The surface this 71-residue minibinder covers is made mostly of β-strands, and it belongs to the single-stranded DNA-binding protein of Pseudomonadota. Aromatic rings and valines lie among charged side chains, and one strand offers a backbone edge for hydrogen bonding.

Target: MSQLFIGKGNLGSSPSLRTLKGGPNGEFDVASMRVRFSRYGRNEQGGIEEVGGFWREVEIYGAKARDAARLLRKGARVLVMGEELEYMARDEASGGQVMVFKIEAQDVALLLSRVKSIEFEAPRRSSTEQSDSPTGEVQEPYHAGQPA

Starting binder: MEVEELIKEIRETAANWKGMSVINVPVVKDEQNGKWMAYILLANEDGKQAHAFFADTPEEALRKLLDAVKR

Predicted complex (target, then binder):
């Protein structure tokens, strides 16, 4: 059984990229990450604190998997959109069954909180690209990690 | 670091375990019982299986899984 999932959370692990057998092309790339989907409330001092939440394994496939593994790191805040899947697993200690949850993401979108800087690839020449100003001119602007 | 090393070792040790391929080795905290759960997802042409192990830490849950795969 699966359900539509949309949630905001923080990566508890940097995405792990692997190539697995299966799928229409005989193999596929997958990125896996643990994500904490937290619920927040106010404490007695009026500050924000986590009051609940859950962990989920999140997987994403193909080119998006390669992008996630290249760009996302532990601690990133993301919006996850996809399907939450339920599976029955054997609890090997008891011999009984336990329900486990996995999210197969269509997208894992970086949220801007905690982002220090962003650099984009230069625009590729698609037919009529006309750059009146130096759109991809970013060689000089950043001094990340430079001591004062 | 130890979690990712344990996962890697489980994947390598479980290659072709039970005649199946390893899809993934997730480790997450189960909110219902408050314990960490490590499980292995296996598949072949006949179907899928999942085997779960619980412990107070993700490392301990993964070690239980690794021990089971080594049998």

Every structure and outcome here is a computer model's view of the interface, and none comes from the lab. Each mutant is made from the running best, initially the starting binder, and compared with it.

The first mutant is P26->R, in the binder's first strand, where proline rests against target E57. The substitution is predicted to reduce affinity. The model cannot place this binder with confidence. Arginine seems a natural partner for glutamate, but it may be too long for the space.

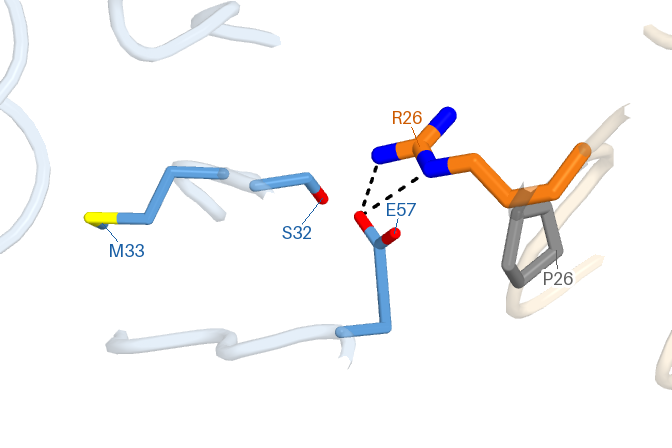
P26->R with target S32, M33 and E57, showing the old side chain in gray, the new one in orange and target residues in blue. Only one of the repeated predictions is pictured each time, with dashes for its possible hydrogen bonds; the text counts only contacts that most of the models share.

Next come R11->E, P26->K, D30->E and Y39->F together. Binder R11 lies against the like-charged target R18, P26 meets target E57, D30 grazes target V98, and Y39 leans on target V100. Predicted affinity goes down. No reliable complex emerges, and the loss cannot be assigned to any one substitution.

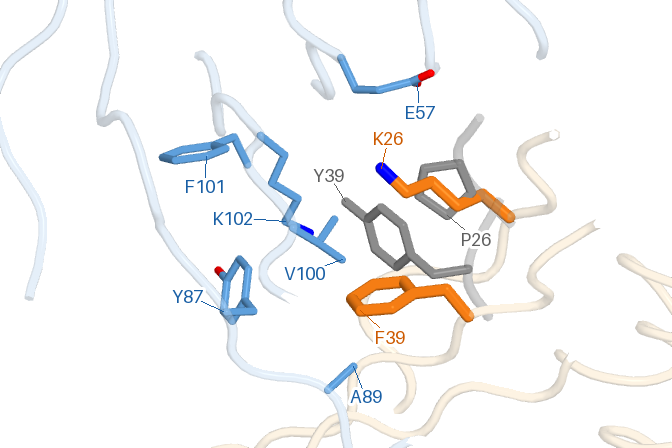
Y39->F and P26->K, with target residues including E57, Y87 and V100.

F53->R replaces a ring in the binder's third strand that lies against target E92. In the modelled complex, the variant binds less favorably than the running best. Its placement is uncertain, but a flat ring may suit this spot better than a flexible chain, even one of complementary charge.

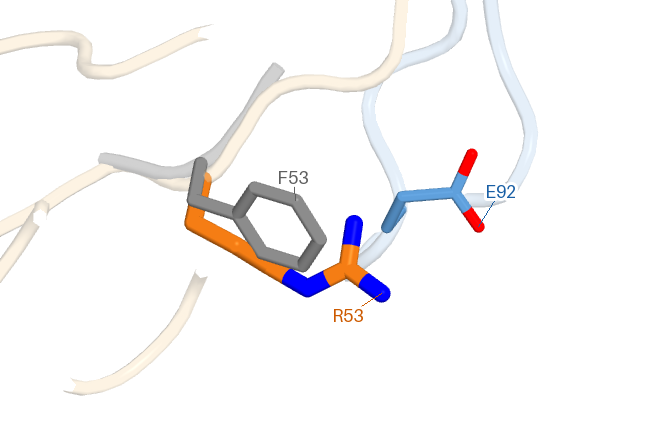
F53->R laid onto the earlier design's pose, beside target E92.

V28->A trims a first-strand valine that nestles against target W55, R56 and E57. This makes for a worse predicted binder. There is no dependable structure to inspect, though alanine probably leaves some of that surface uncovered.

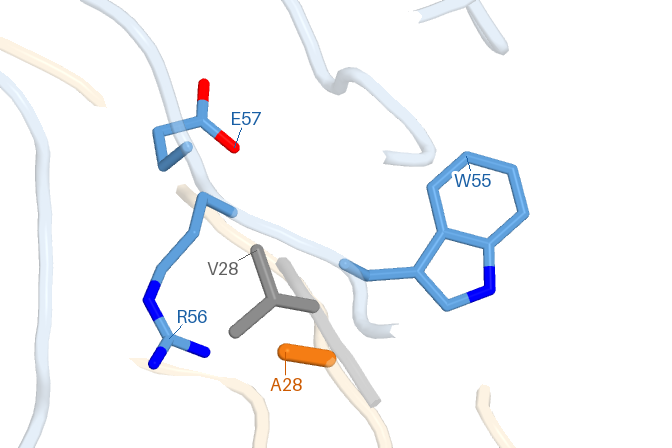
V28->A with target W55, R56 and E57.

V28->D puts an acid in place of the same valine. The mutation is expected to compromise affinity. Again the binding arrangement is unresolved. Aspartate would plausibly be a poor neighbor for both the ring of target W55 and the negative charge of target E57.

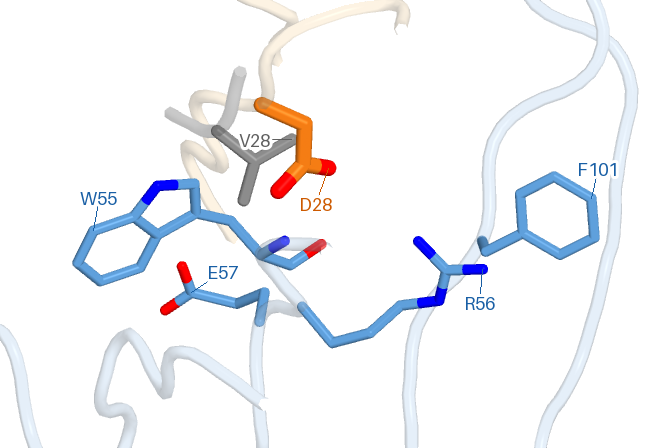
V28->D with target W55, R56, E57 and F101.

Another mutant combines E31->S, Y39->H, A52->I and F54->D. Binder E31 forms a salt bridge with target R36, and Y39 covers target V100. Binder A52 pairs its backbone with target R90 and E92, while F54 rests on target D91 and V98. The calculation suggests poorer binding. With several contacts altered and no trustworthy pose, the cause stays open.

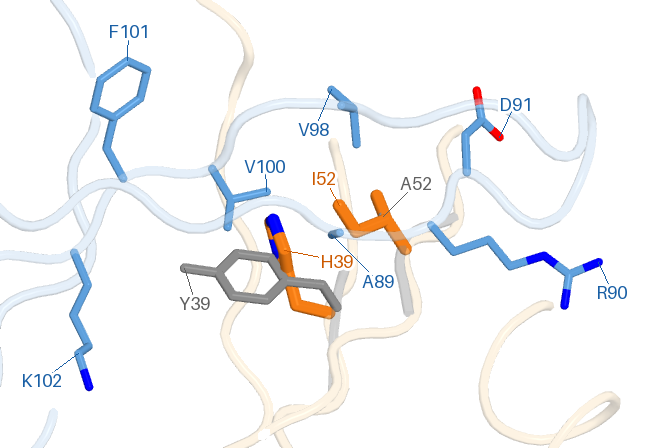
A52->I and Y39->H laid onto the earlier design's pose, with target residues including R90, V98 and V100.

P26->S swaps the proline beside target E57 for a small polar residue. The substitution enhances predicted affinity, and this mutant becomes the running best. Serine stays against E57 and adds a hydrogen bond to it, while binder N24 gains contact with target K102. A short hydroxyl side chain can apparently engage the glutamate where a long arginine does not fit.

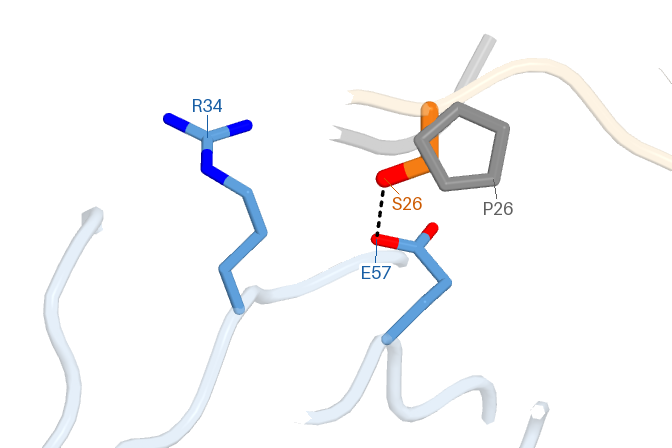
P26->S with target R34 and E57.

N24->L changes a first-strand asparagine that now hydrogen-bonds to target E59 and touches target K102. Computed affinity stays about level, so N24 is retained. Leucine lies against target E57, E59 and K102. Elsewhere, binder Y39 bonds to the backbone of target F101, and binder K48 reaches target Y87. These gains may offset the lost hydrogen bond.

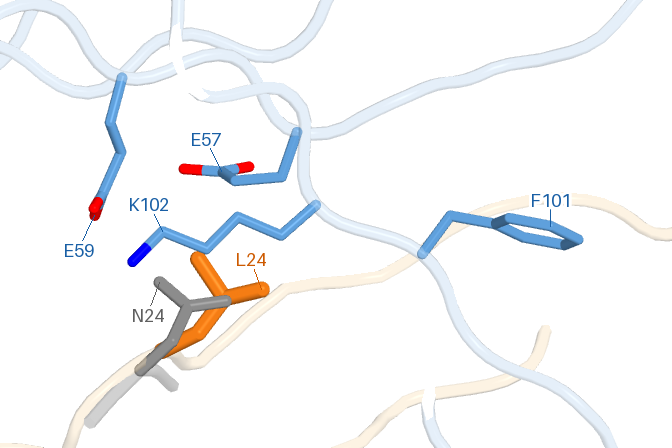
N24->L with target E57, E59, F101 and K102.

F54->L removes the third-strand ring that covers target D91 and V98. As modelled, the variant binds less favorably than the running best. Leucine only brushes D91, and binder N24 loses its contacts with target E59 and K102. The ring's reach seems necessary to span this patch.

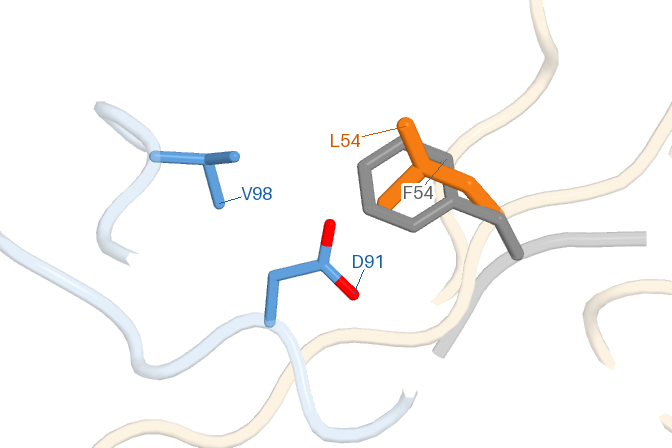
F54->L with target D91 and V98.

H51->P replaces a third-strand histidine that touches and hydrogen-bonds to target E92. The prediction is a far worse binder. No convincing complex forms in the model. Proline lacks a backbone NH and fits poorly within strands, so it likely disturbs the pairing that its neighbors make with the target.

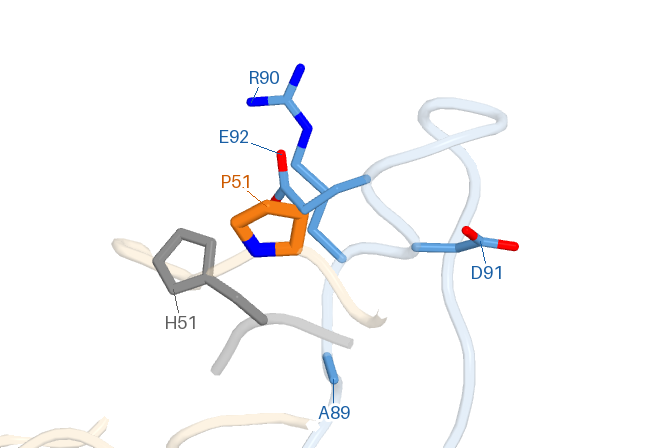
H51->P laid onto the earlier design's pose, with target A89, R90, D91 and E92.

Next door, A50->Q enlarges an alanine that sits against target A89 and pairs its backbone with target R90. The mutation severely compromises predicted affinity. The binder's position becomes uncertain, perhaps because glutamine is too bulky to let the two strands meet.

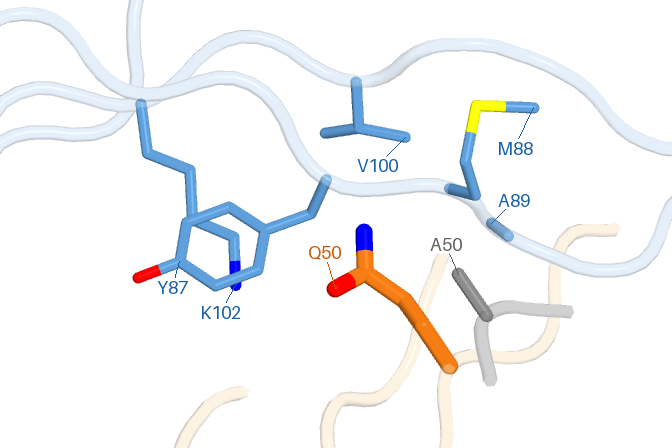
A50->Q with target residues including Y87, M88 and A89.

Y39->W changes the second-strand tyrosine that leans on target V100. The calculation points to much better binding, and W39 joins S26 in the running best. Tryptophan keeps the V100 contact and extends to target E57 and F101, while binder N24 gains a hydrogen bond to target K102. The larger ring system probably fills space that tyrosine leaves open.

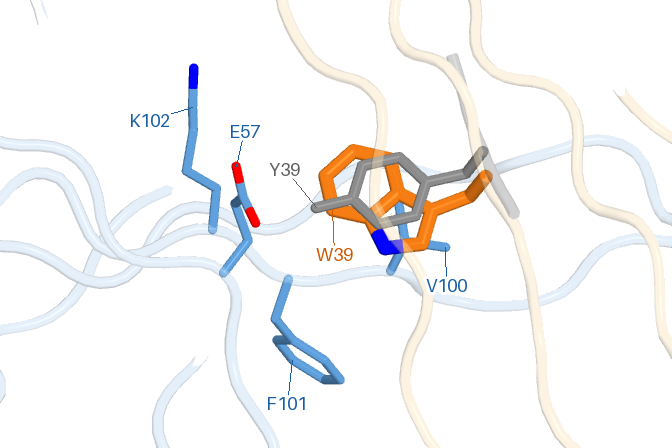
Y39->W with target E57, V100, F101 and K102.

D30->E, M37->L, L41->I and A68->L arrive together. In the binder's second strand, M37 covers target V98 and V100, and L41 meets target Y87. Binder D30 and A68 have no steady target contact. The set is predicted to enhance affinity, and all four substitutions carry forward.

Binder L37 and I41 keep their predecessors' partners, E30 still has none, and L68 reaches target E92 from the second helix. Binder N24 trades its hydrogen bond with target K102 for one with target E57, and binder V28 takes over from V27 against target R34. Snugger packing may explain the gain, but no single substitution can take the credit.

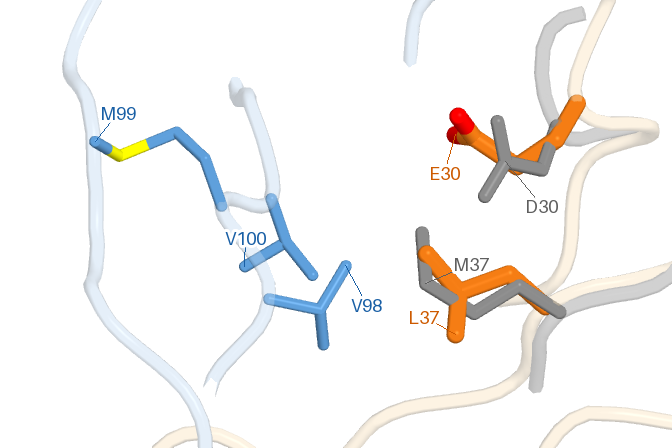
M37->L and D30->E with target V98, M99 and V100.

I41->E puts a charge where isoleucine meets target Y87. Predicted affinity drops sharply. Yet glutamate keeps that contact, hydrogen-bonds to Y87 and forms a salt bridge with target K102. Other contacts shift, with binder N24 no longer packed against target E57 or K102. The new bonds alone do not explain the drop; possibly they fail to repay the cost of stripping water from a carboxylate.

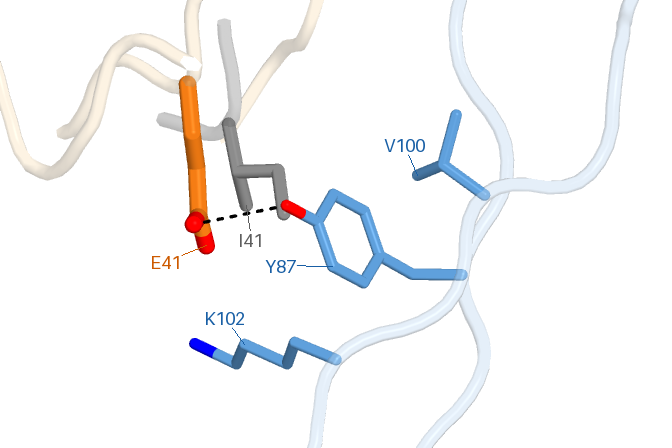
I41->E with target Y87, V100 and K102.

V28->N alters the valine now resting on target R34 and W55. In the model, this variant binds far less favorably than the running best. Asparagine keeps only W55. Binder E4 also loses its salt bridge with target R34, and binder W39 slips off target E57. Taken with the alanine and aspartate mutants, this suggests that the site needs valine's nonpolar bulk.

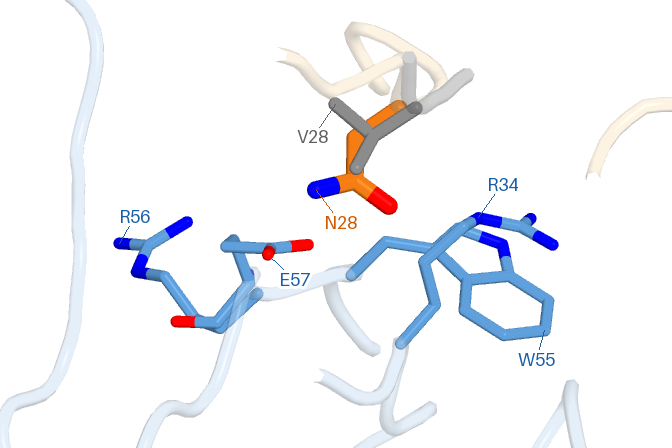
V28->N with target R34, W55, R56 and E57.

H51->K exchanges the histidine bonded to target E92 for lysine. The calculation suggests essentially unchanged binding, so H51 stays. Lysine lies against E92 and forms a salt bridge with it, while binder K48 loses contact with target Y87. Unlike proline, it can presumably serve the same partner while preserving the strand.

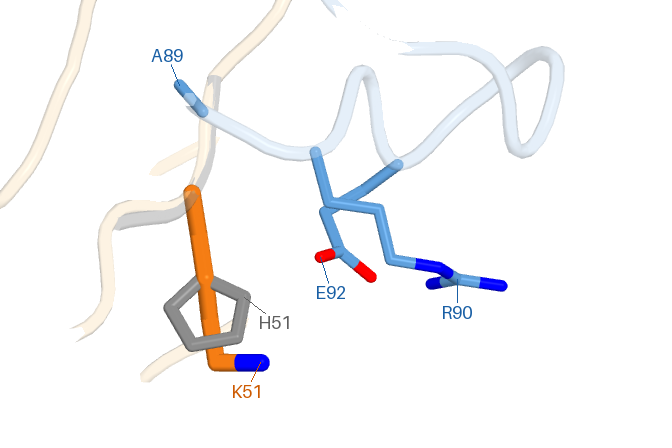
H51->K with target A89, R90 and E92.

The best design overall carries P26->S, D30->E, M37->L, Y39->W, L41->I and A68->L. It is predicted to bind far better than the starting binder, with a confidently modelled interface.

Final binder: MEVEELIKEIRETAANWKGMSVINVSVVKEEQNGKWLAWIILANEDGKQAHAFFADTPEEALRKLLDLVKR

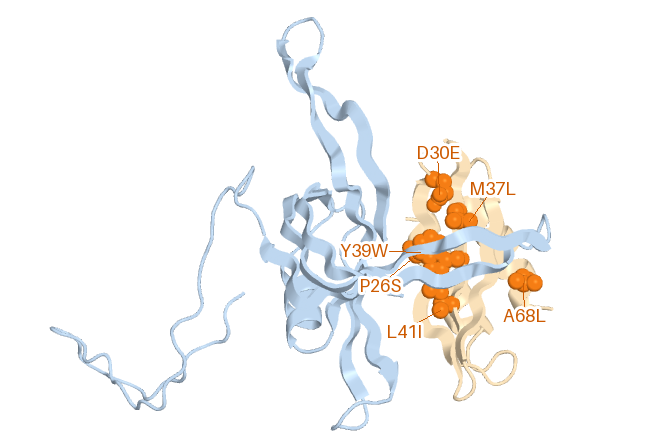
The final complex, with the target in pale blue, the binder in pale orange and side chains that differ from the start as orange spheres.

For this target, the predictions favor an undisturbed strand pairing, with the backbone of binder positions 50 and 52 bonded to target R90 and E92. Along that binder strand they prefer a small alanine at 50, histidine or lysine at 51, and phenylalanines at 53 and 54. They also favor nonpolar cover alongside it: valine at 28 against target R34 and W55, tryptophan at 39 over target V100 and E57, and aliphatic side chains at 37 and 41 for target V98, V100 and Y87. Serine at binder position 26 suits target E57, while position 24 accepts either asparagine or leucine.

In the binder, the predictions argue against proline at 51, bulk at 50, and a smaller or polar residue at 28. They also caution against adding a charge just because its opposite is nearby, since arginine at 26 or 53 and glutamate at 41 all weaken modelled binding.